Design review: a helical minibinder for an Eggerthellaceae dethiobiotin synthetase

The site on this dethiobiotin synthetase poses a problem of mixed chemistry. Much of it consists of alanine, glycine and aliphatic side chains, which offer little to hydrogen-bond with. Among them sit a glutamate and an arginine of opposite charge, along with a glutamine. A binder has to cover the nonpolar surface while accommodating these polar groups.

Target sequence: MAAGGEASPAPFALLARAHIERLGVSKAEFCRRTLLSEKTYERIRYGRIADRPRPETVMQVCVGLGLPLPDAEELFNAAGYHLGGCVLHEAYRALLAQGGLTVYGCDAALRSLGLPPLARWAEEP

Starting binder, 63 residues: SSRERRRRIRKRIKSLEPLLDAVEEILESDDEDGFNEDLVELAEYVKKEIKRYRKILEEEERR

Backbone model:
Amino acid sequence: MAAGGEASPAPFALLARAHIERLGVSKAEFCRRTLLSEKTYERIRYGRIADRPRPETVMQVCVGLGLPLPDAEELFNAAGYHLGGCVLHEAYRALLAQGGLTVYGCDAALRSLGLPPLARWAEEP
Amino acid sequence: SSRERRRRIRKRIKSLEPLLDAVEEILESDDEDGFNEDLVELAEYVKKEIKRYRKILEEEERR
Repeated sequence: MAAGGEASPAPFALLARAHIERLGVSKAEFCRRTLLSEKTYERIRYGRIADRPRPETVMQVCVGLGLPLPDAEELFNAAGYHLGGCVLHEAYRALLAQGGLTVYGCDAALRSLGLPPLARWAEEP
Repeated sequence: SSRERRRRIRKRIKSLEPLLDAVEEILESDDEDGFNEDLVELAEYVKKEIKRYRKILEEEERR
């Protein structure tokens, strides 16, 4: 019995990859829908155990992939976060529960509420 | 455990209530458009969740 991947990917990365594969989303489409950089995609695709994404990144993945709330909750938990338990994360939950919103739409809602925005969209190309 | 579940539910309500207040404050102060469907729907969702969680707590406290 062989010890396969010695440096197993983070639980978040494993789950995110499974969704990406299930949905058939290309790298380009992933980045376009999530507004995350190609570097961030590569970290998710080939993520290391020590990497933990910021909650904003997890939210962008969930929204960009169009995950239903139960799947999104699982992804947050895998990244070490509890979705709900503070005002910001309850707002995340409520936005995810509505479904059909874009990352831009979620960001606009958060800004309207005076809550921290998701992320800077284009720091680098 | 049931005690941990009730604690989590109470914590959720404590976070949802300020969120609802924030949304409703925006909806009350909007005199130009007077209407924002996305925020109205968000408020309705949060109201429903608070009501649902309060009902669950009541039922569990009765055993």

The binder presents two helices. Helix 1 runs from the target's G84–C86 loop, past V87, E90 and A91, to L113, while helix 2 lies over the target's A94 and A97. Each trial makes one substitution in the reference, meaning the best design so far, and is compared with it. All structures and binding effects here are computed estimates, and none has been tested by experiment.

Trial 1. Once E49→R is in place, the binder is predicted to bind more loosely. E49, on binder helix 2, has no steady contact with the target, and the arginine variant cannot be placed reliably. The contacts therefore offer no explanation, although reversing a charge can act at a distance. The starting design remains the reference.

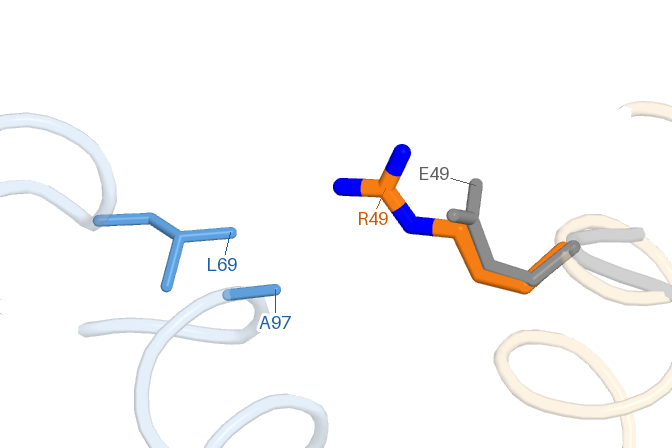
E49→R overlaid on the earlier design's pose near target L69 and A97, with the old side chain in gray, the new one in orange and target residues in blue. Here and below, any dashes link polar atoms that lie close in one sampled model; a bond that most other predictions lack is treated as absent in the text.

Trial 2. Predicted binding after R12→I is sharply reduced. R12, on binder helix 1, lies against target G84, E90 and R93 and forms a salt bridge with E90, despite the like charge of R93 nearby. The isoleucine variant has no dependable pose. A short, branched hydrocarbon cannot pair with a carboxylate, so losing the salt bridge is a likely cause. R12 stays.

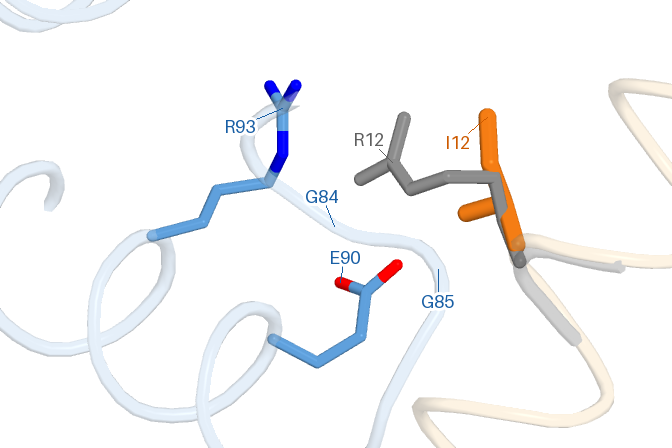
R12→I superimposed on the earlier pose, with target G84, G85, E90 and R93.

Trial 3. L39→V makes the modelled binder bind worse. L39, on helix 2, only grazes target L113, and with valine the position of the binder becomes uncertain. So light a contact hardly explains the loss. Valine is shorter and less suited to a helix, so it may disturb the binder's own packing. Leucine is retained.

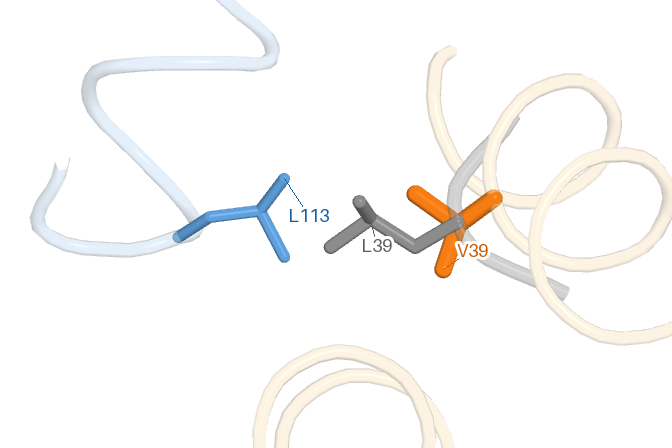
L39→V beside target L113.

Trial 4. With S15→A, the binder is expected to bind more tightly. On helix 1, serine rests against target C86 and E90, whereas alanine rests against C86 and V87. Binder R12 also stops packing on target R93. The serine makes no hydrogen bond to the target, so removing its hydroxyl plausibly suits this fairly nonpolar spot, and alanine also favors a helix. This variant becomes the reference.

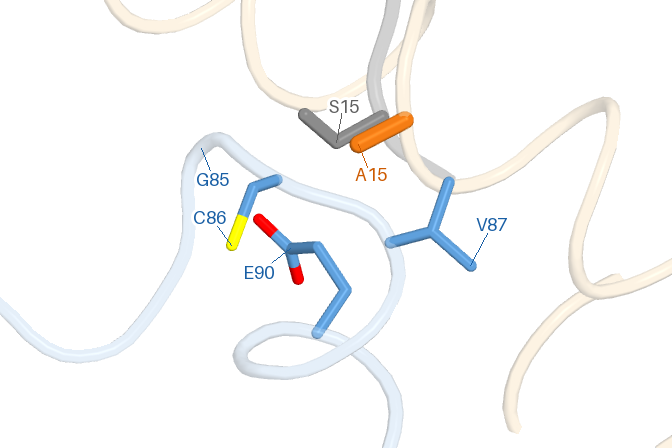
S15→A with target G85, C86, V87 and E90.

Trial 5. E49→R, now tried alongside A15, probably brings a large loss in predicted affinity. The glutamate still has no lasting contact with the target, and the arginine variant again fails to settle into a clear pose. The contacts leave the cause open, and the reference keeps E49.

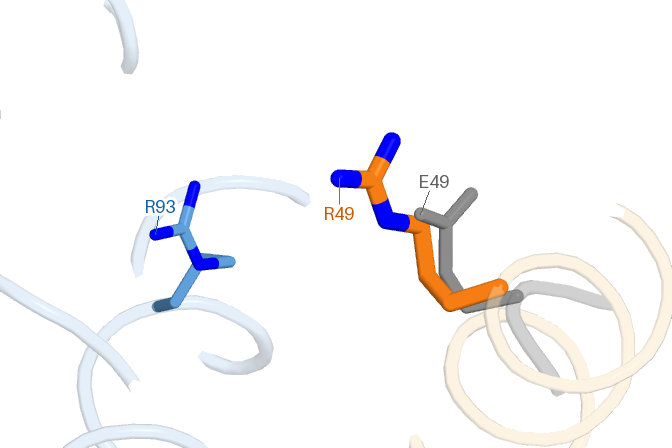
E49→R near target R93.

Trial 6. Once R12→F is made, the binder is predicted to bind far more loosely. In the current reference, R12 packs against target E90, forms a salt bridge with it and donates a hydrogen bond to the backbone of target L83. Phenylalanine offers bulk but can make neither polar interaction, which may be why no reliable pose emerges. The substitution is dropped.

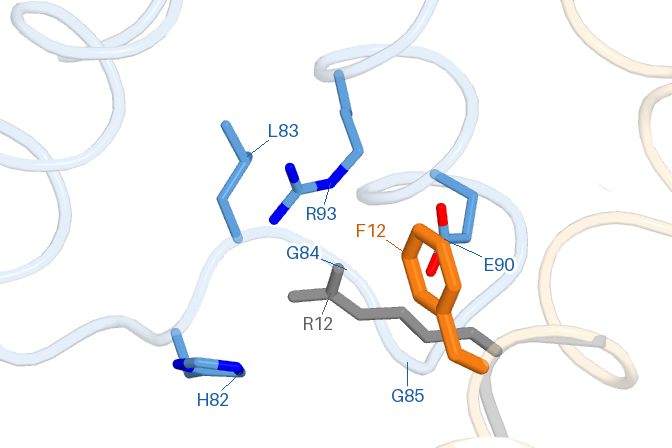
R12→F overlaid on the earlier pose, with target H82 through G85, E90 and R93.

Trial 7. Computed binding after L19→V is greatly reduced. L19, on helix 1, covers target E90 and A91, and the valine variant cannot be positioned with confidence. Both side chains are hydrophobic, which points to shape: leucine probably has the reach to meet a residue as small as A91, while valine branches close to the backbone and falls short. L19 stays.

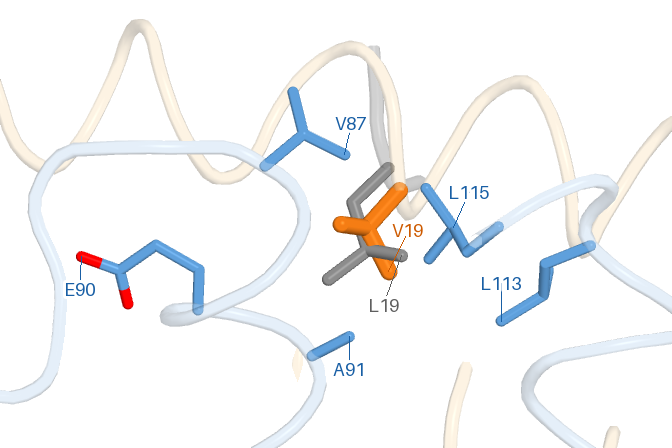
L19→V superimposed on the earlier pose, with target V87, E90, A91, L113 and L115.

Trial 8. R12→M makes the binder bind much worse in the prediction. Methionine comes closer to arginine's long, flexible shape, but it cannot replace the salt bridge to target E90 or the hydrogen bond to the L83 backbone, and the pose is again unresolved. Since branched, aromatic and flexible nonpolar residues all fare badly here, arginine's charged, hydrogen-bonding tip appears to be what matters. The reference is unchanged.

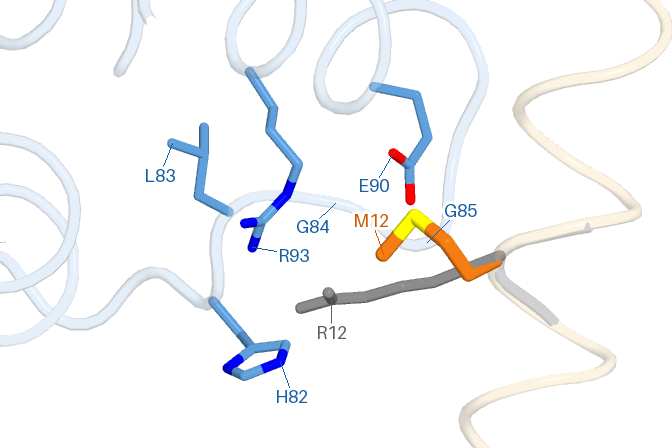
R12→M overlaid on the earlier pose, with target H82 through G85, E90 and R93.

Trial 9. With L42→M, the binder is expected to bind more tightly. Leucine at this helix 2 position packs against target A94, while methionine keeps that contact and extends to L95 and L113. On helix 1, R12 regains its packing with target R93, and L19 picks up V87. The longer, unbranched side chain seems to reach nonpolar surface that leucine misses, perhaps seating both helices better. M42 joins A15 in the reference.

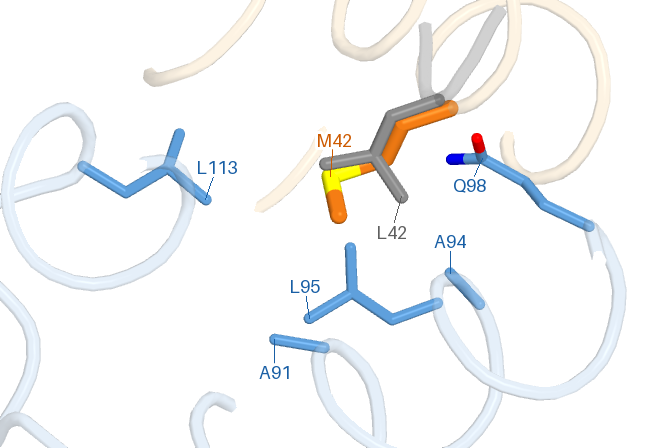
L42→M among target A91, A94, L95, Q98 and L113.

Trial 10. E49→R, tried with both A15 and M42 present, probably means a large loss in computed affinity. This time there is a pose to inspect. Where E49 has no steady contact, R49 sits near the like charge of target R93. Binder R12 also loses its salt bridge with target E90 and its packing against E90 and R93. Crowding positive charge around R93 may unsettle R12, an inference that also fits both earlier trials of this substitution. E49 is kept.

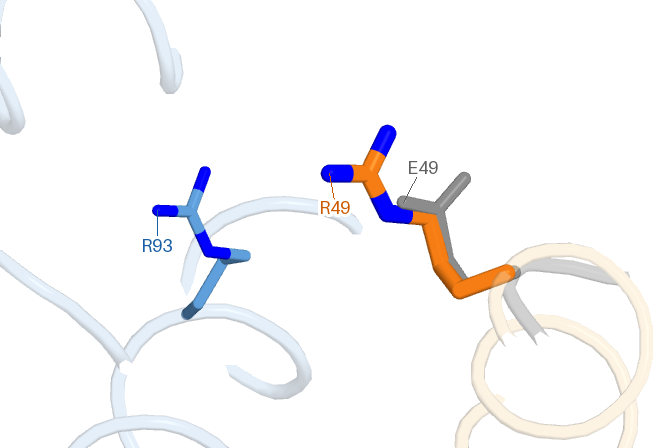
E49→R beside target R93.

Trial 11. Once D38→I is introduced, the binder is predicted to bind far more tightly. The aspartate, on helix 2, makes a backbone hydrogen bond with target Q98. Isoleucine preserves that bond and adds packing against target L101 and G105, while binder M42 gains contact with target A91. The likely benefit is that a carboxylate, which is costly to shield from water, gives way to a hydrocarbon that can cover this nonpolar patch. The reference now carries A15, I38 and M42.

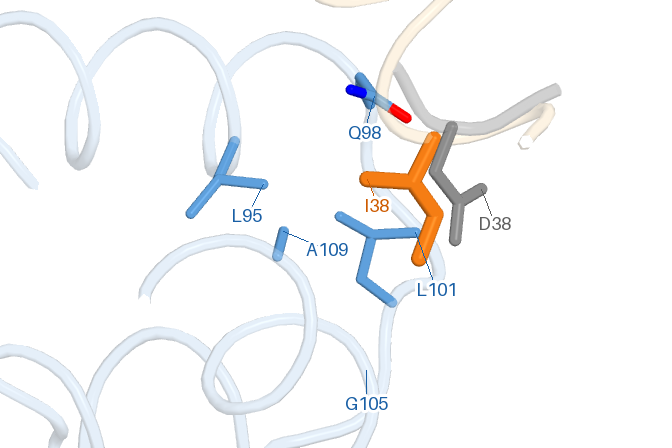
D38→I with target L95, Q98, L101, G105 and A109.

Trial 12. Predicted binding after K14→R is essentially unchanged. Neither side chain at this helix 1 position holds a contact with the target, and the positive charge is conserved, so the interface has little to register. The reference keeps K14.

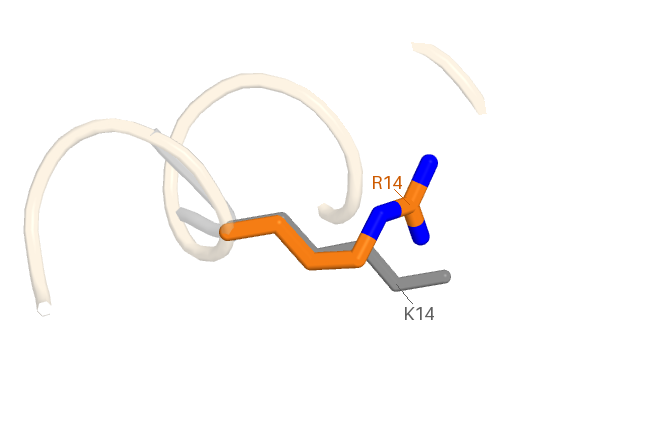
K14→R, with no target residue close enough to be drawn.

Trial 13. A22→D leaves the modelled binder binding about as well as before. Alanine and aspartate alike only brush target L113 from helix 1. The position is probably exposed enough for a carboxylate to stay in water, even beside a leucine. The substitution is not carried forward.

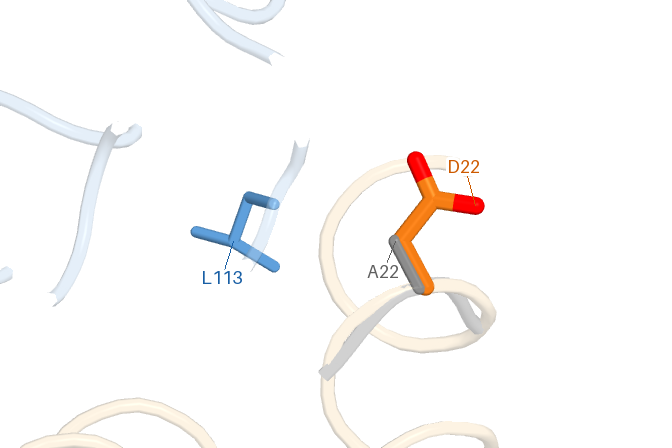
A22→D near target L113.

Trial 14. With E41→N, the binder is expected to bind about as tightly. E41, on helix 2, leans on target Q98, and asparagine keeps that packing while adding a hydrogen bond to it. An exposed hydrogen bond often just replaces one made with water, which could explain why the extra interaction brings no evident benefit. E41 remains.

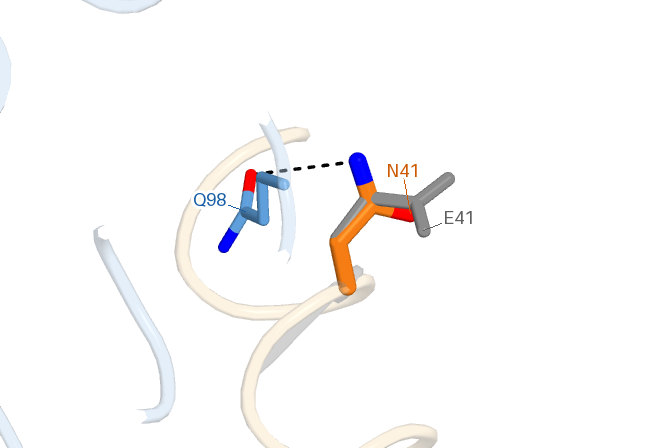
E41→N beside target Q98.

Trial 15. K11→R probably makes no real difference to predicted affinity. Both side chains lie against target G85 from helix 1. Glycine has no side chain to pair with, and arginine's larger head group finds no new partner. The reference retains K11.

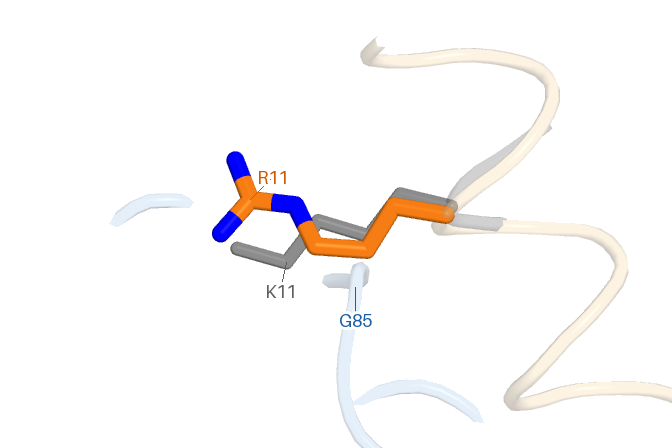
K11→R next to target G85.

Trial 16. Once Y45→L is made, the binder is predicted to bind more loosely. The tyrosine on helix 2 spans target R93, A94 and A97, but leucine reaches only A97. Binder R12 also loses its packing against target G84, and binder M42 loses A91. The broad ring seems to cover this shallow surface in a way that a smaller aliphatic group cannot, and it may steady the neighboring contacts. Y45 stays.

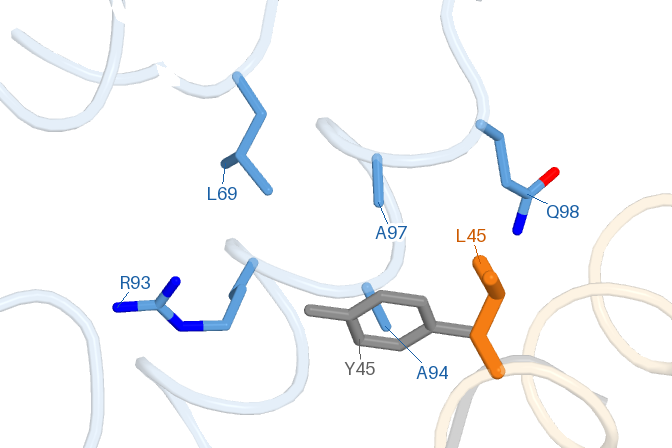
Y45→L with target L69, R93, A94, A97 and Q98.

Trial 17. Computed binding after R8→H is about the same. Position 8, early in helix 1, has no persistent contact with the target as either residue. Unlike R12 a turn away, this arginine has no target partner to lose, which probably explains the tolerance. The reference is left as it is.

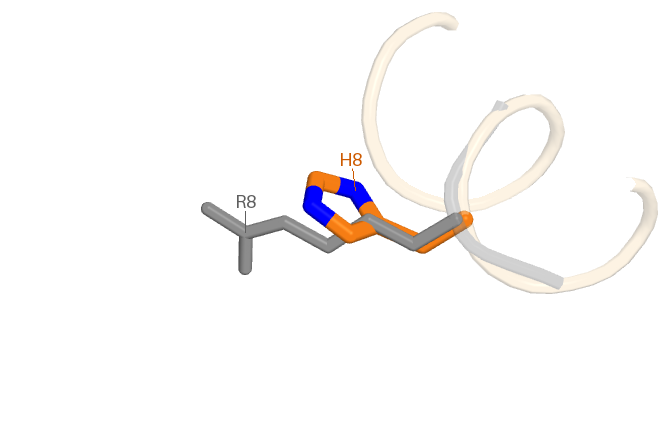
R8→H, with no target residue near enough to be shown.

Trial 18. K11→E makes the binder bind much the same in the model. Lysine packs against target G85, while glutamate only skims it. With lysine, arginine and glutamate all performing alike, neither this contact nor the charge at position 11 appears to count for much. The substitution is not kept.

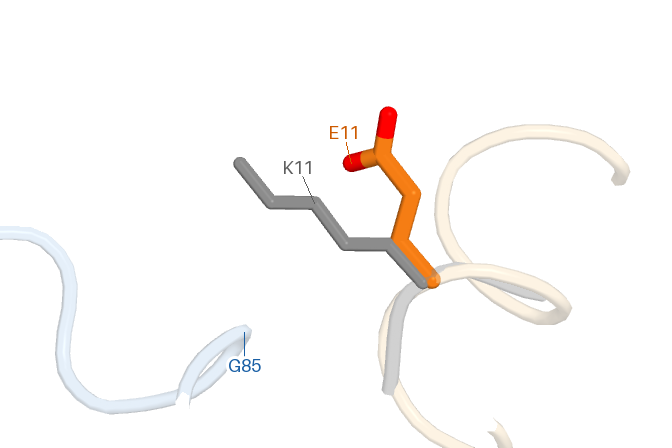
K11→E next to target G85.

Trial 19. With L16→N, the binder is expected to bind far less tightly. L16, on helix 1, packs against target E90, and the asparagine variant yields no trustworthy pose. Leucine may cover the hydrocarbon part of E90 and shelter its salt bridge with binder R12. Asparagine is also a poor helix former, so damage to the binder's own structure is another possibility. L16 is retained.

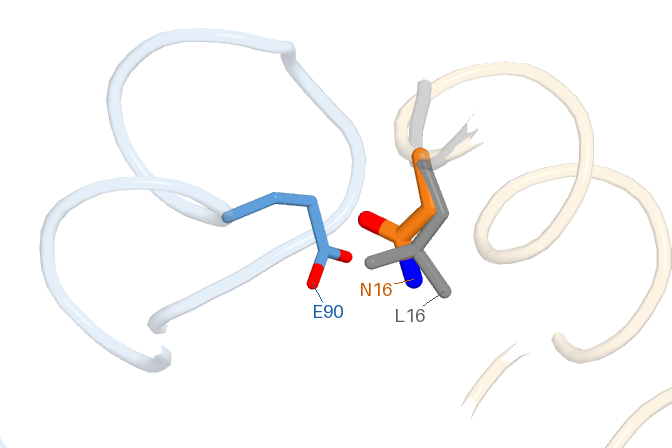
L16→N superimposed on the earlier pose, with target E90.

The best design overall is the reference reached in trial 11, which combines S15→A, L42→M and D38→I. It is predicted to bind far better than the starting design, and its interface is modelled with confidence.

Final binder: SSRERRRRIRKRIKALEPLLDAVEEILESDDEDGFNEILVEMAEYVKKEIKRYRKILEEEERR

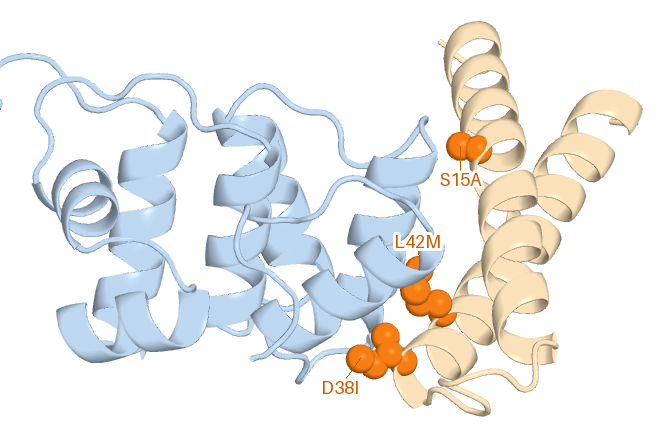
The whole final complex, with the target in pale blue, the binder in pale orange and the side chains that differ from the start as orange spheres.

For this target, the predictions favor a polar anchor supported by well-fitted nonpolar packing. On binder helix 1, the anchor is arginine at 12, paired with target E90. Leucines at 16 and 19 pack around that glutamate, with L19 also covering target V87 and A91, and alanine is preferred to serine at 15, against the target's loop. Binder V23 and I26 meet target L113, although no trial tests them.

On helix 2, the predictions favor a hydrophobic side chain such as isoleucine at 38, facing target L101 and G105, which gives the largest computed gain. Position 42 suits a long, flexible methionine reaching target A91, A94, L95 and L113. Position 45 suits a broad tyrosine ring across target R93, A94 and A97, and leucine does better than valine at 39.

The models argue against nonpolar replacements for binder R12, against shortening L19, L39 or Y45, against asparagine at 16, and against arginine at 49, near target R93. Binder positions 8, 11, 14, 22 and 41 accept the substitutions tried with little predicted change, which makes them the first candidates for adjusting surface properties.